Antibody variants against an Archangium DUF2188 protein

The target is a DUF2188 domain-containing protein from Archangium, possibly just one domain of it. The antibody's site spans a helical face rich in arginine and histidine, along with strands and loops carrying hydrophobic and acidic side chains.

Target sequence: MSLAIRKESELREVEEATGRRWVIVAADGKGWYVRLEGRRGLDRFPNVTQAIHRGRRLAHQHKPSGLVVRYTDGEEEESCYEPAVSP

Starting antibody Fv: VH: EVQLVQSGAEVKKPGSSVKVSCKASGGSFSDYLFSWVRQAPGQGLEWMGGIIFDLGDTNYAQKFQGRVTITADESTSTAYMELSSLRSEDTAVYYCARFNLPSDNDNDNVVSWGQGTLVTVSS VL: NFMLTQPHSVSESPGKTVTISCTRSSGSIGRYDLYWYQQRPGSAPTTVIYRDKPRPSGVPDRFSGSIDSSSNSASLTISGLKTEDEADYYCQSLLSLKPGWVFGGGTKLTVL

Antibody residues are marked HC (heavy chain) or LC (light chain), while target residues have no prefix. Numbering is sequential along each chain. All structures and effects on binding are computed by a prediction model, not measured. Each candidate is built from, and compared with, the best design so far, called the reference.

1. The first candidate pairs HC D57L with LC K98Y. The aspartate, in CDR-H2, rests against H60, and the lysine, in CDR-L3, grazes R56 and S79. The pair ranks about level with the reference, which stays. The leucine has no lasting contact, the tyrosine meets S79, and LC S96 takes over contacts with I52 and R56 from LC L97. Gains and losses may cancel.

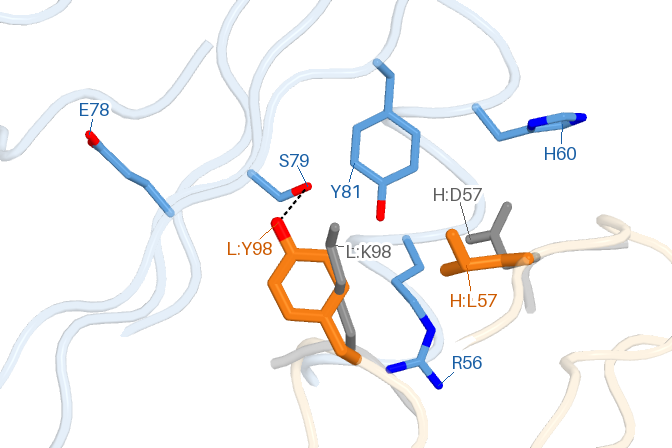
LC K98Y and HC D57L near R56, H60 and S79, with old side chains gray, new ones orange and target residues blue. Here and below, any dashes link polar atoms that lie close in one sampled model; only those that persist from model to model count as bonds in the text.

2. LC S96D puts an acid in place of a CDR-L3 serine that brushes E77. It ranks lower. The model cannot place this candidate reliably, but repulsion from E77 is a plausible cause.

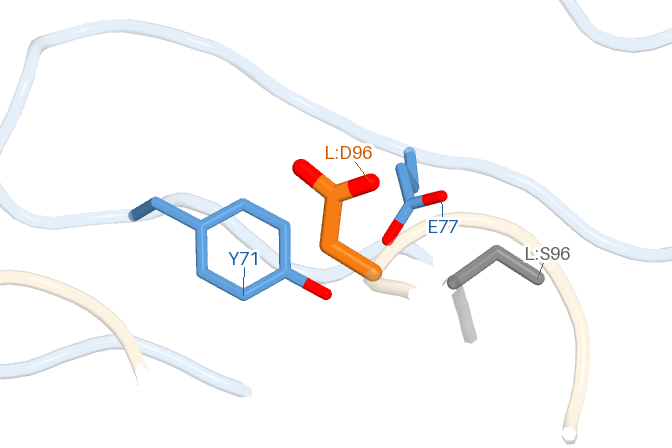
LC S96D near Y71 and E77, overlaid on the reference pose.

3. In the same loop, LC L94D replaces a leucine in faint contact with T49. The ranking falls, and no dependable structure emerges. So light a contact explains little, though a charge may be costly to bury here.

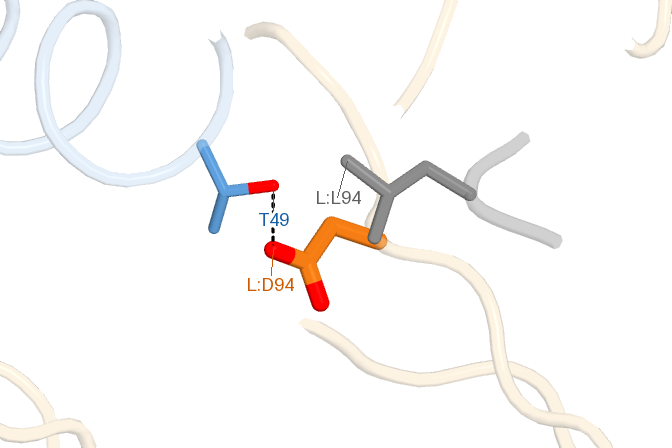
LC L94D beside T49.

4. HC D57E lengthens the acid lying against H60, while LC P99S replaces a proline that skims R56. Together they rank lower, with an uncertain binding geometry. Losing proline could loosen CDR-L3, but the swaps cannot be judged separately.

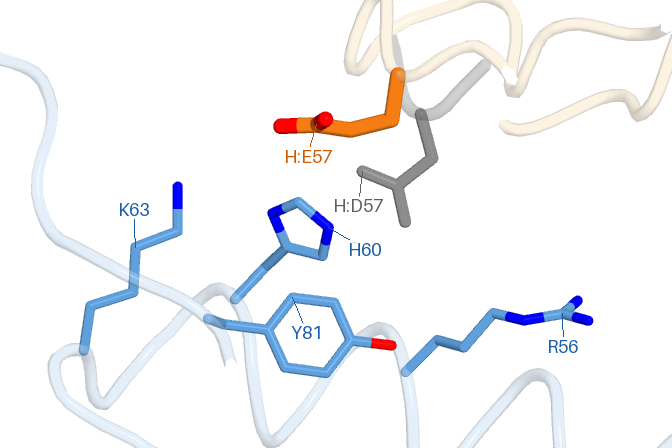
HC D57E near R56, H60 and Y81, overlaid on the reference pose.

5. HC D57L now comes alone, replacing the aspartate next to H60. This candidate ranks lower and has no trustworthy pose. Leucine may suit this polar spot poorly, and the comparison with candidate 1 suggests that LC K98Y compensates for it there.

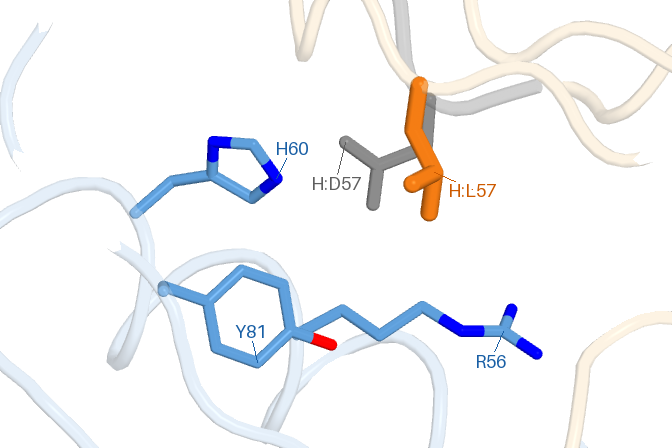
HC D57L near R56, H60 and Y81, overlaid on the reference pose.

6. HC D54R reverses a charge that forms a salt bridge with R57, and HC L55V shortens a leucine lying across R56, R57 and H60. The result ranks below the reference. Its pose is unresolved, so charge repulsion and lost packing both remain possible reasons.

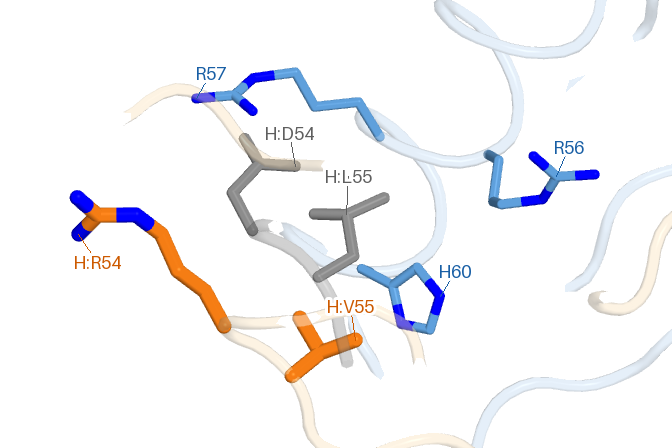
HC D54R and HC L55V with R56, R57 and H60.

7. LC R31H changes a CDR-L1 arginine that leans on Y71 and E75 and forms a salt bridge with D73. It ranks lower, with no reliable structure. Histidine is shorter and mostly neutral, so it probably serves this acidic patch less well.

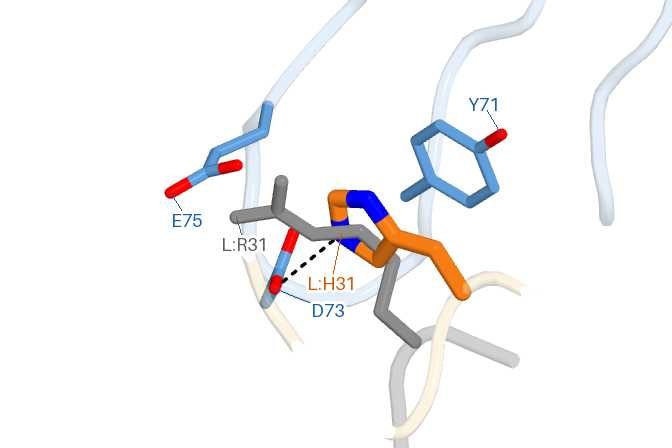
LC R31H with Y71, D73 and E75.

8. In CDR-H3, HC L101S replaces a leucine resting on H53, and HC D104F replaces an aspartate with no steady partner. The candidate drops in rank and cannot be placed with confidence. Lost packing against H53 could be responsible, as could the bulky phenylalanine.

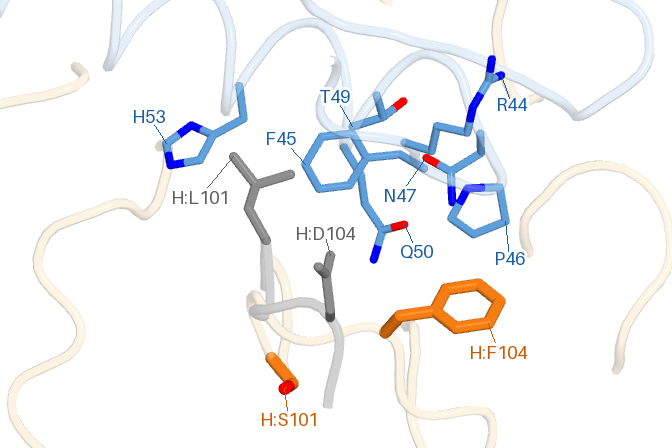
HC L101S and HC D104F near F45, Q50 and H53, overlaid on the reference pose.

9. HC D54E extends the acid paired with R57 by one carbon. The ranking is essentially unchanged, and the swap is not kept. Glutamate preserves the salt bridge, suggesting that either length fits.

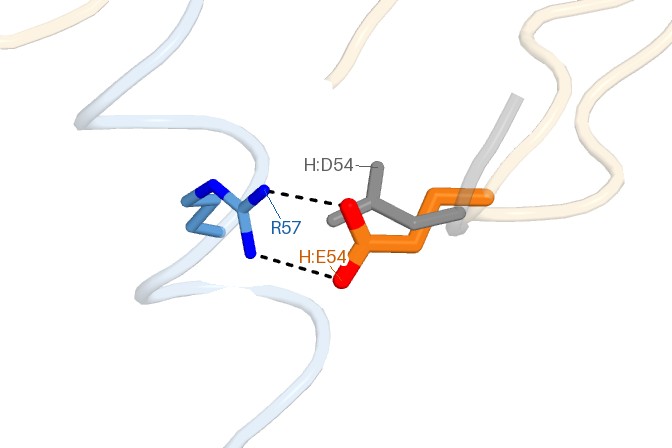
HC D54E beside R57.

10. HC D57N neutralizes the acid against H60, while LC P99D replaces the proline grazing R56. This pair ranks lower, leaving no clear pose. As in candidate 4, a drop accompanies loss of the proline, but neither case isolates it.

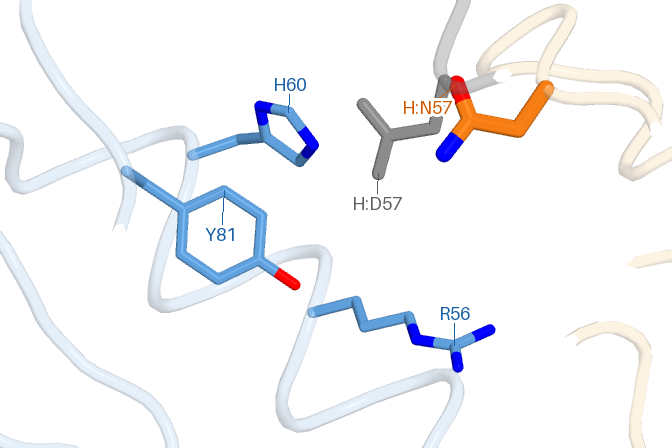
HC D57N with R56, H60 and Y81.

11. LC R51H alters a CDR-L2 arginine touching N47, and LC S96R enlarges the serine near E77. The candidate roughly ties, so the reference stands. The antibody shifts: the histidine has no steady contact, while LC R96 meets I52 and makes a backbone hydrogen bond to R56. HC P102 gains a backbone bond to Q50, but LC L97 loses its own to R56 and E77, apparently an even trade.

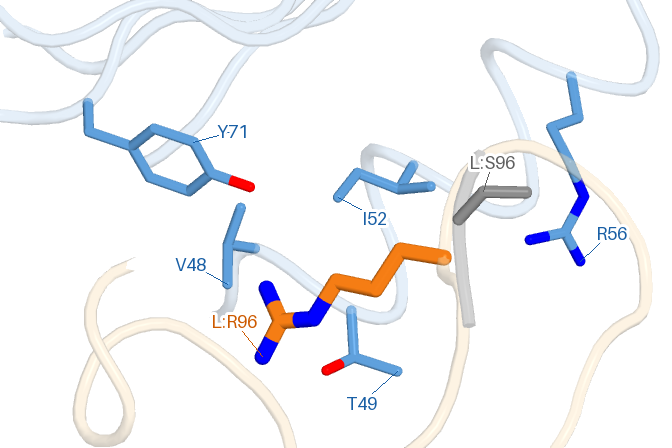
LC S96R near I52, R56 and Y71, with the reference antibody overlaid on the new pose.

12. HC D57E, at the H60 contact, comes with LC L97I. That leucine sits among I52, L67, V69 and E77 through S79, with backbone hydrogen bonds to R56 and E77. The pair ranks higher and becomes the reference. Glutamate hydrogen-bonds to H60 and Y81, and isoleucine keeps the leucine's contacts except I52. Elsewhere, HC P102 meets T49 and HC L55 leaves R56. The longer acid and the branched isoleucine may each contribute.

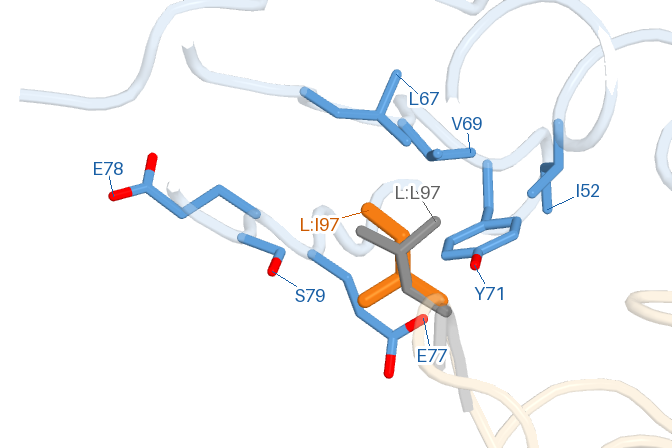
LC L97I among I52, L67, V69, E77 and S79.

13. HC D54G removes the acid bridging to R57, and LC P54K changes a CDR-L2 proline with no stable target contact. The ranking rises, and both swaps carry forward. Neither new residue holds on to the target, while HC P102 moves from T49 to H53. The contacts do not explain the gain, though the salt bridge appears dispensable here.

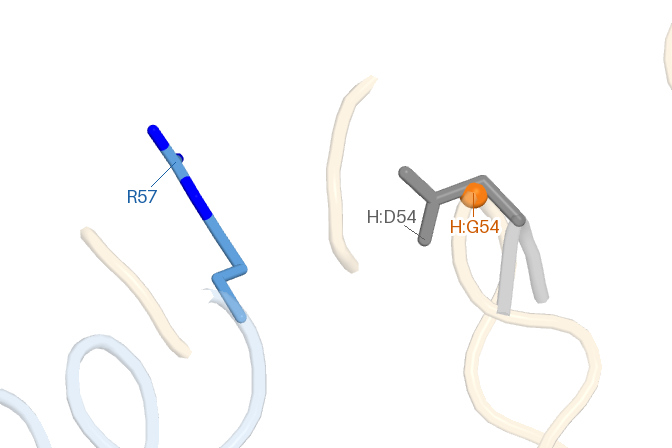
HC D54G beside R57.

14. LC R31I replaces the arginine at Y71, D73 and E75, while LC I97N puts an amide in place of the isoleucine against L67, V69 and E77 through S79. This candidate ranks far lower, without a credible pose. It probably sacrifices both charge pairing and hydrophobic packing, in unknown proportions.

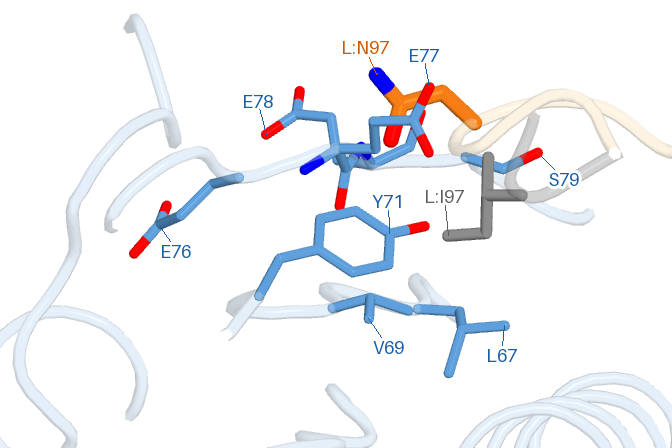
LC I97N near L67, V69 and E77, overlaid on the reference pose.

15. HC F99Q exchanges a CDR-H3 ring resting on T49 for a polar side chain. The rank hardly moves, and the reference keeps phenylalanine. Glutamine makes no persistent contact, so this packing seems to add little.

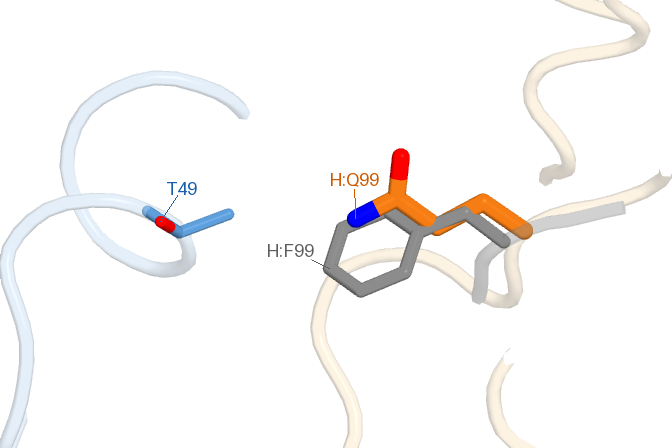
HC F99Q beside T49.

16. HC P102G removes the CDR-H3 proline now lying against H53. It ranks higher and takes over as the reference. Glycine only brushes Q50 and H53, and HC E57 stops packing against Y81. Since contacts do not account for the improvement, a freer backbone may be letting the loop settle more comfortably.

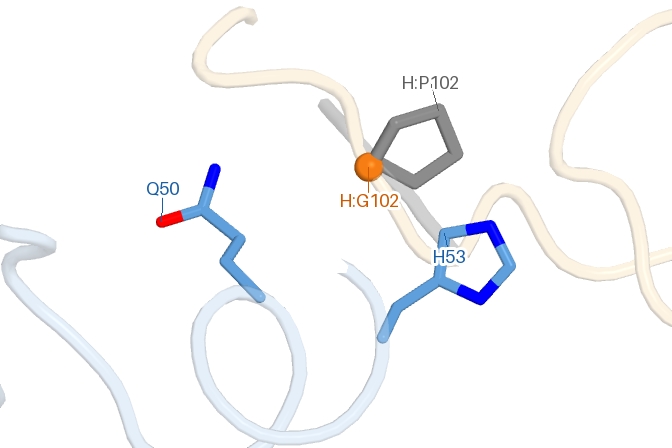
HC P102G with Q50 and H53.

17. HC D104K reverses a charge now at the fringe of P46 and Q50, and LC L94P replaces the leucine skimming T49. With about the same rank, the pair is not retained. Lysine hydrogen-bonds to the R44 backbone and lies against F45, while proline still grazes T49. LC D33 loses its hydrogen bond to T49, perhaps offsetting the gains.

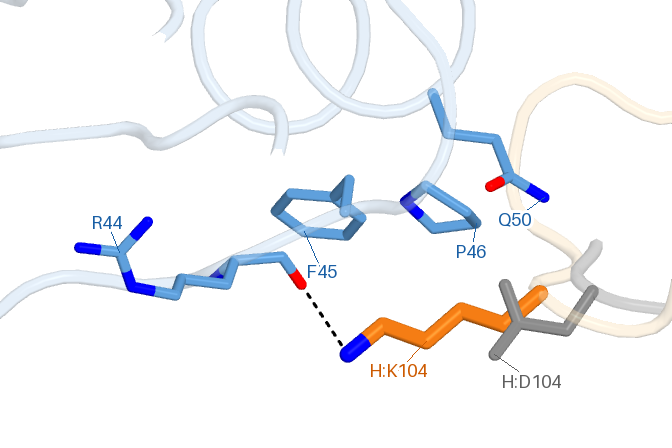
HC D104K with R44, F45, P46 and Q50.

18. LC I97Y puts an aromatic ring where isoleucine contacts L67, V69 and E77 through S79. It ranks far below the reference. Tyrosine keeps the backbone bonds, reaches I52 and adds hydrogen bonds to S79 and the E78 backbone. However, it gives up L67 and V69, and HC S103 loses a backbone bond to Q50. The new polar contacts seem a poor substitute for a snug hydrophobic fit.

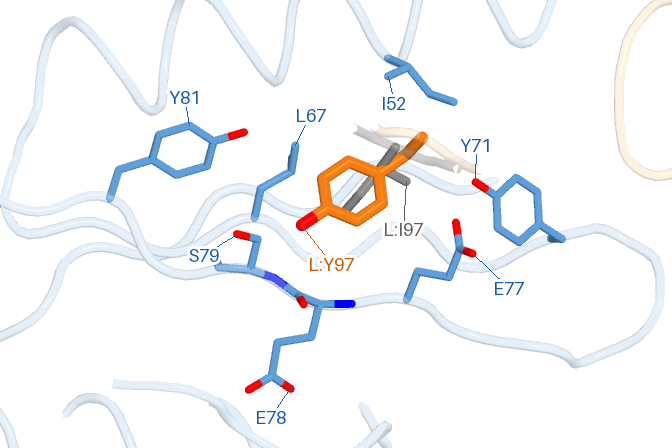
LC I97Y among I52, L67, E77, E78 and S79.

The best design overall is candidate 16, carrying HC D54G, HC D57E, HC P102G, LC P54K and LC L97I. It ranks far higher than the start, and its interface is predicted with moderate confidence.

Final sequence: VH: EVQLVQSGAEVKKPGSSVKVSCKASGGSFSDYLFSWVRQAPGQGLEWMGGIIFGLGETNYAQKFQGRVTITADESTSTAYMELSSLRSEDTAVYYCARFNLGSDNDNDNVVSWGQGTLVTVSS VL: NFMLTQPHSVSESPGKTVTISCTRSSGSIGRYDLYWYQQRPGSAPTTVIYRDKKRPSGVPDRFSGSIDSSSNSASLTISGLKTEDEADYYCQSLLSIKPGWVFGGGTKLTVL

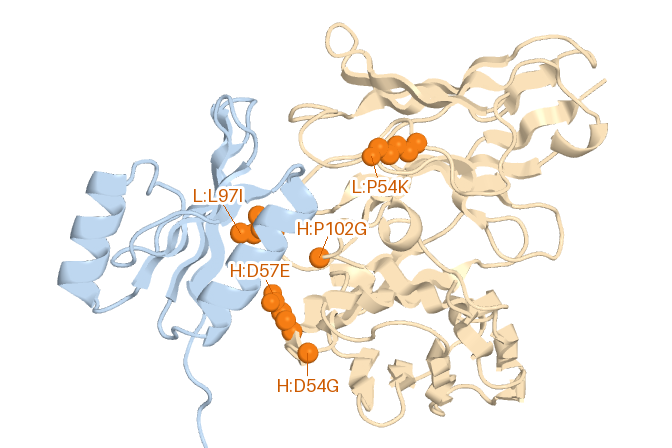
The final complex, with the target pale blue, the antibody pale orange and side chains that differ from the start as orange spheres.

On the target's strands, the predictions favor an aliphatic side chain at LC 97, such as isoleucine, fitted against L67 and V69 with backbone bonds to R56 and E77. They also favor arginine at LC 31, facing D73 and E75. Nearby, LC S28 bonds to D73, LC Y32 to Y71 and E77, and LC D33 to T49, though no swap tests these.

Along the helix, the favored design has glutamate at HC 57 reaching H60, with leucines at HC 55 against R56, R57 and H60 and at HC 101 against H53. Support for these comes from paired swaps, as it does for HC G54 and LC K54. Glycine at HC 102 improves predicted binding on its own.

The predictions argue against tyrosine at LC 97, histidine at LC 31, aspartate at LC 94 or LC 96, and leucine alone at HC 57. Less directly, they discourage asparagine at LC 97, arginine at HC 54 and replacing LC P99. Overall, they favor close hydrophobic fit and well-placed charges over simply adding contacts.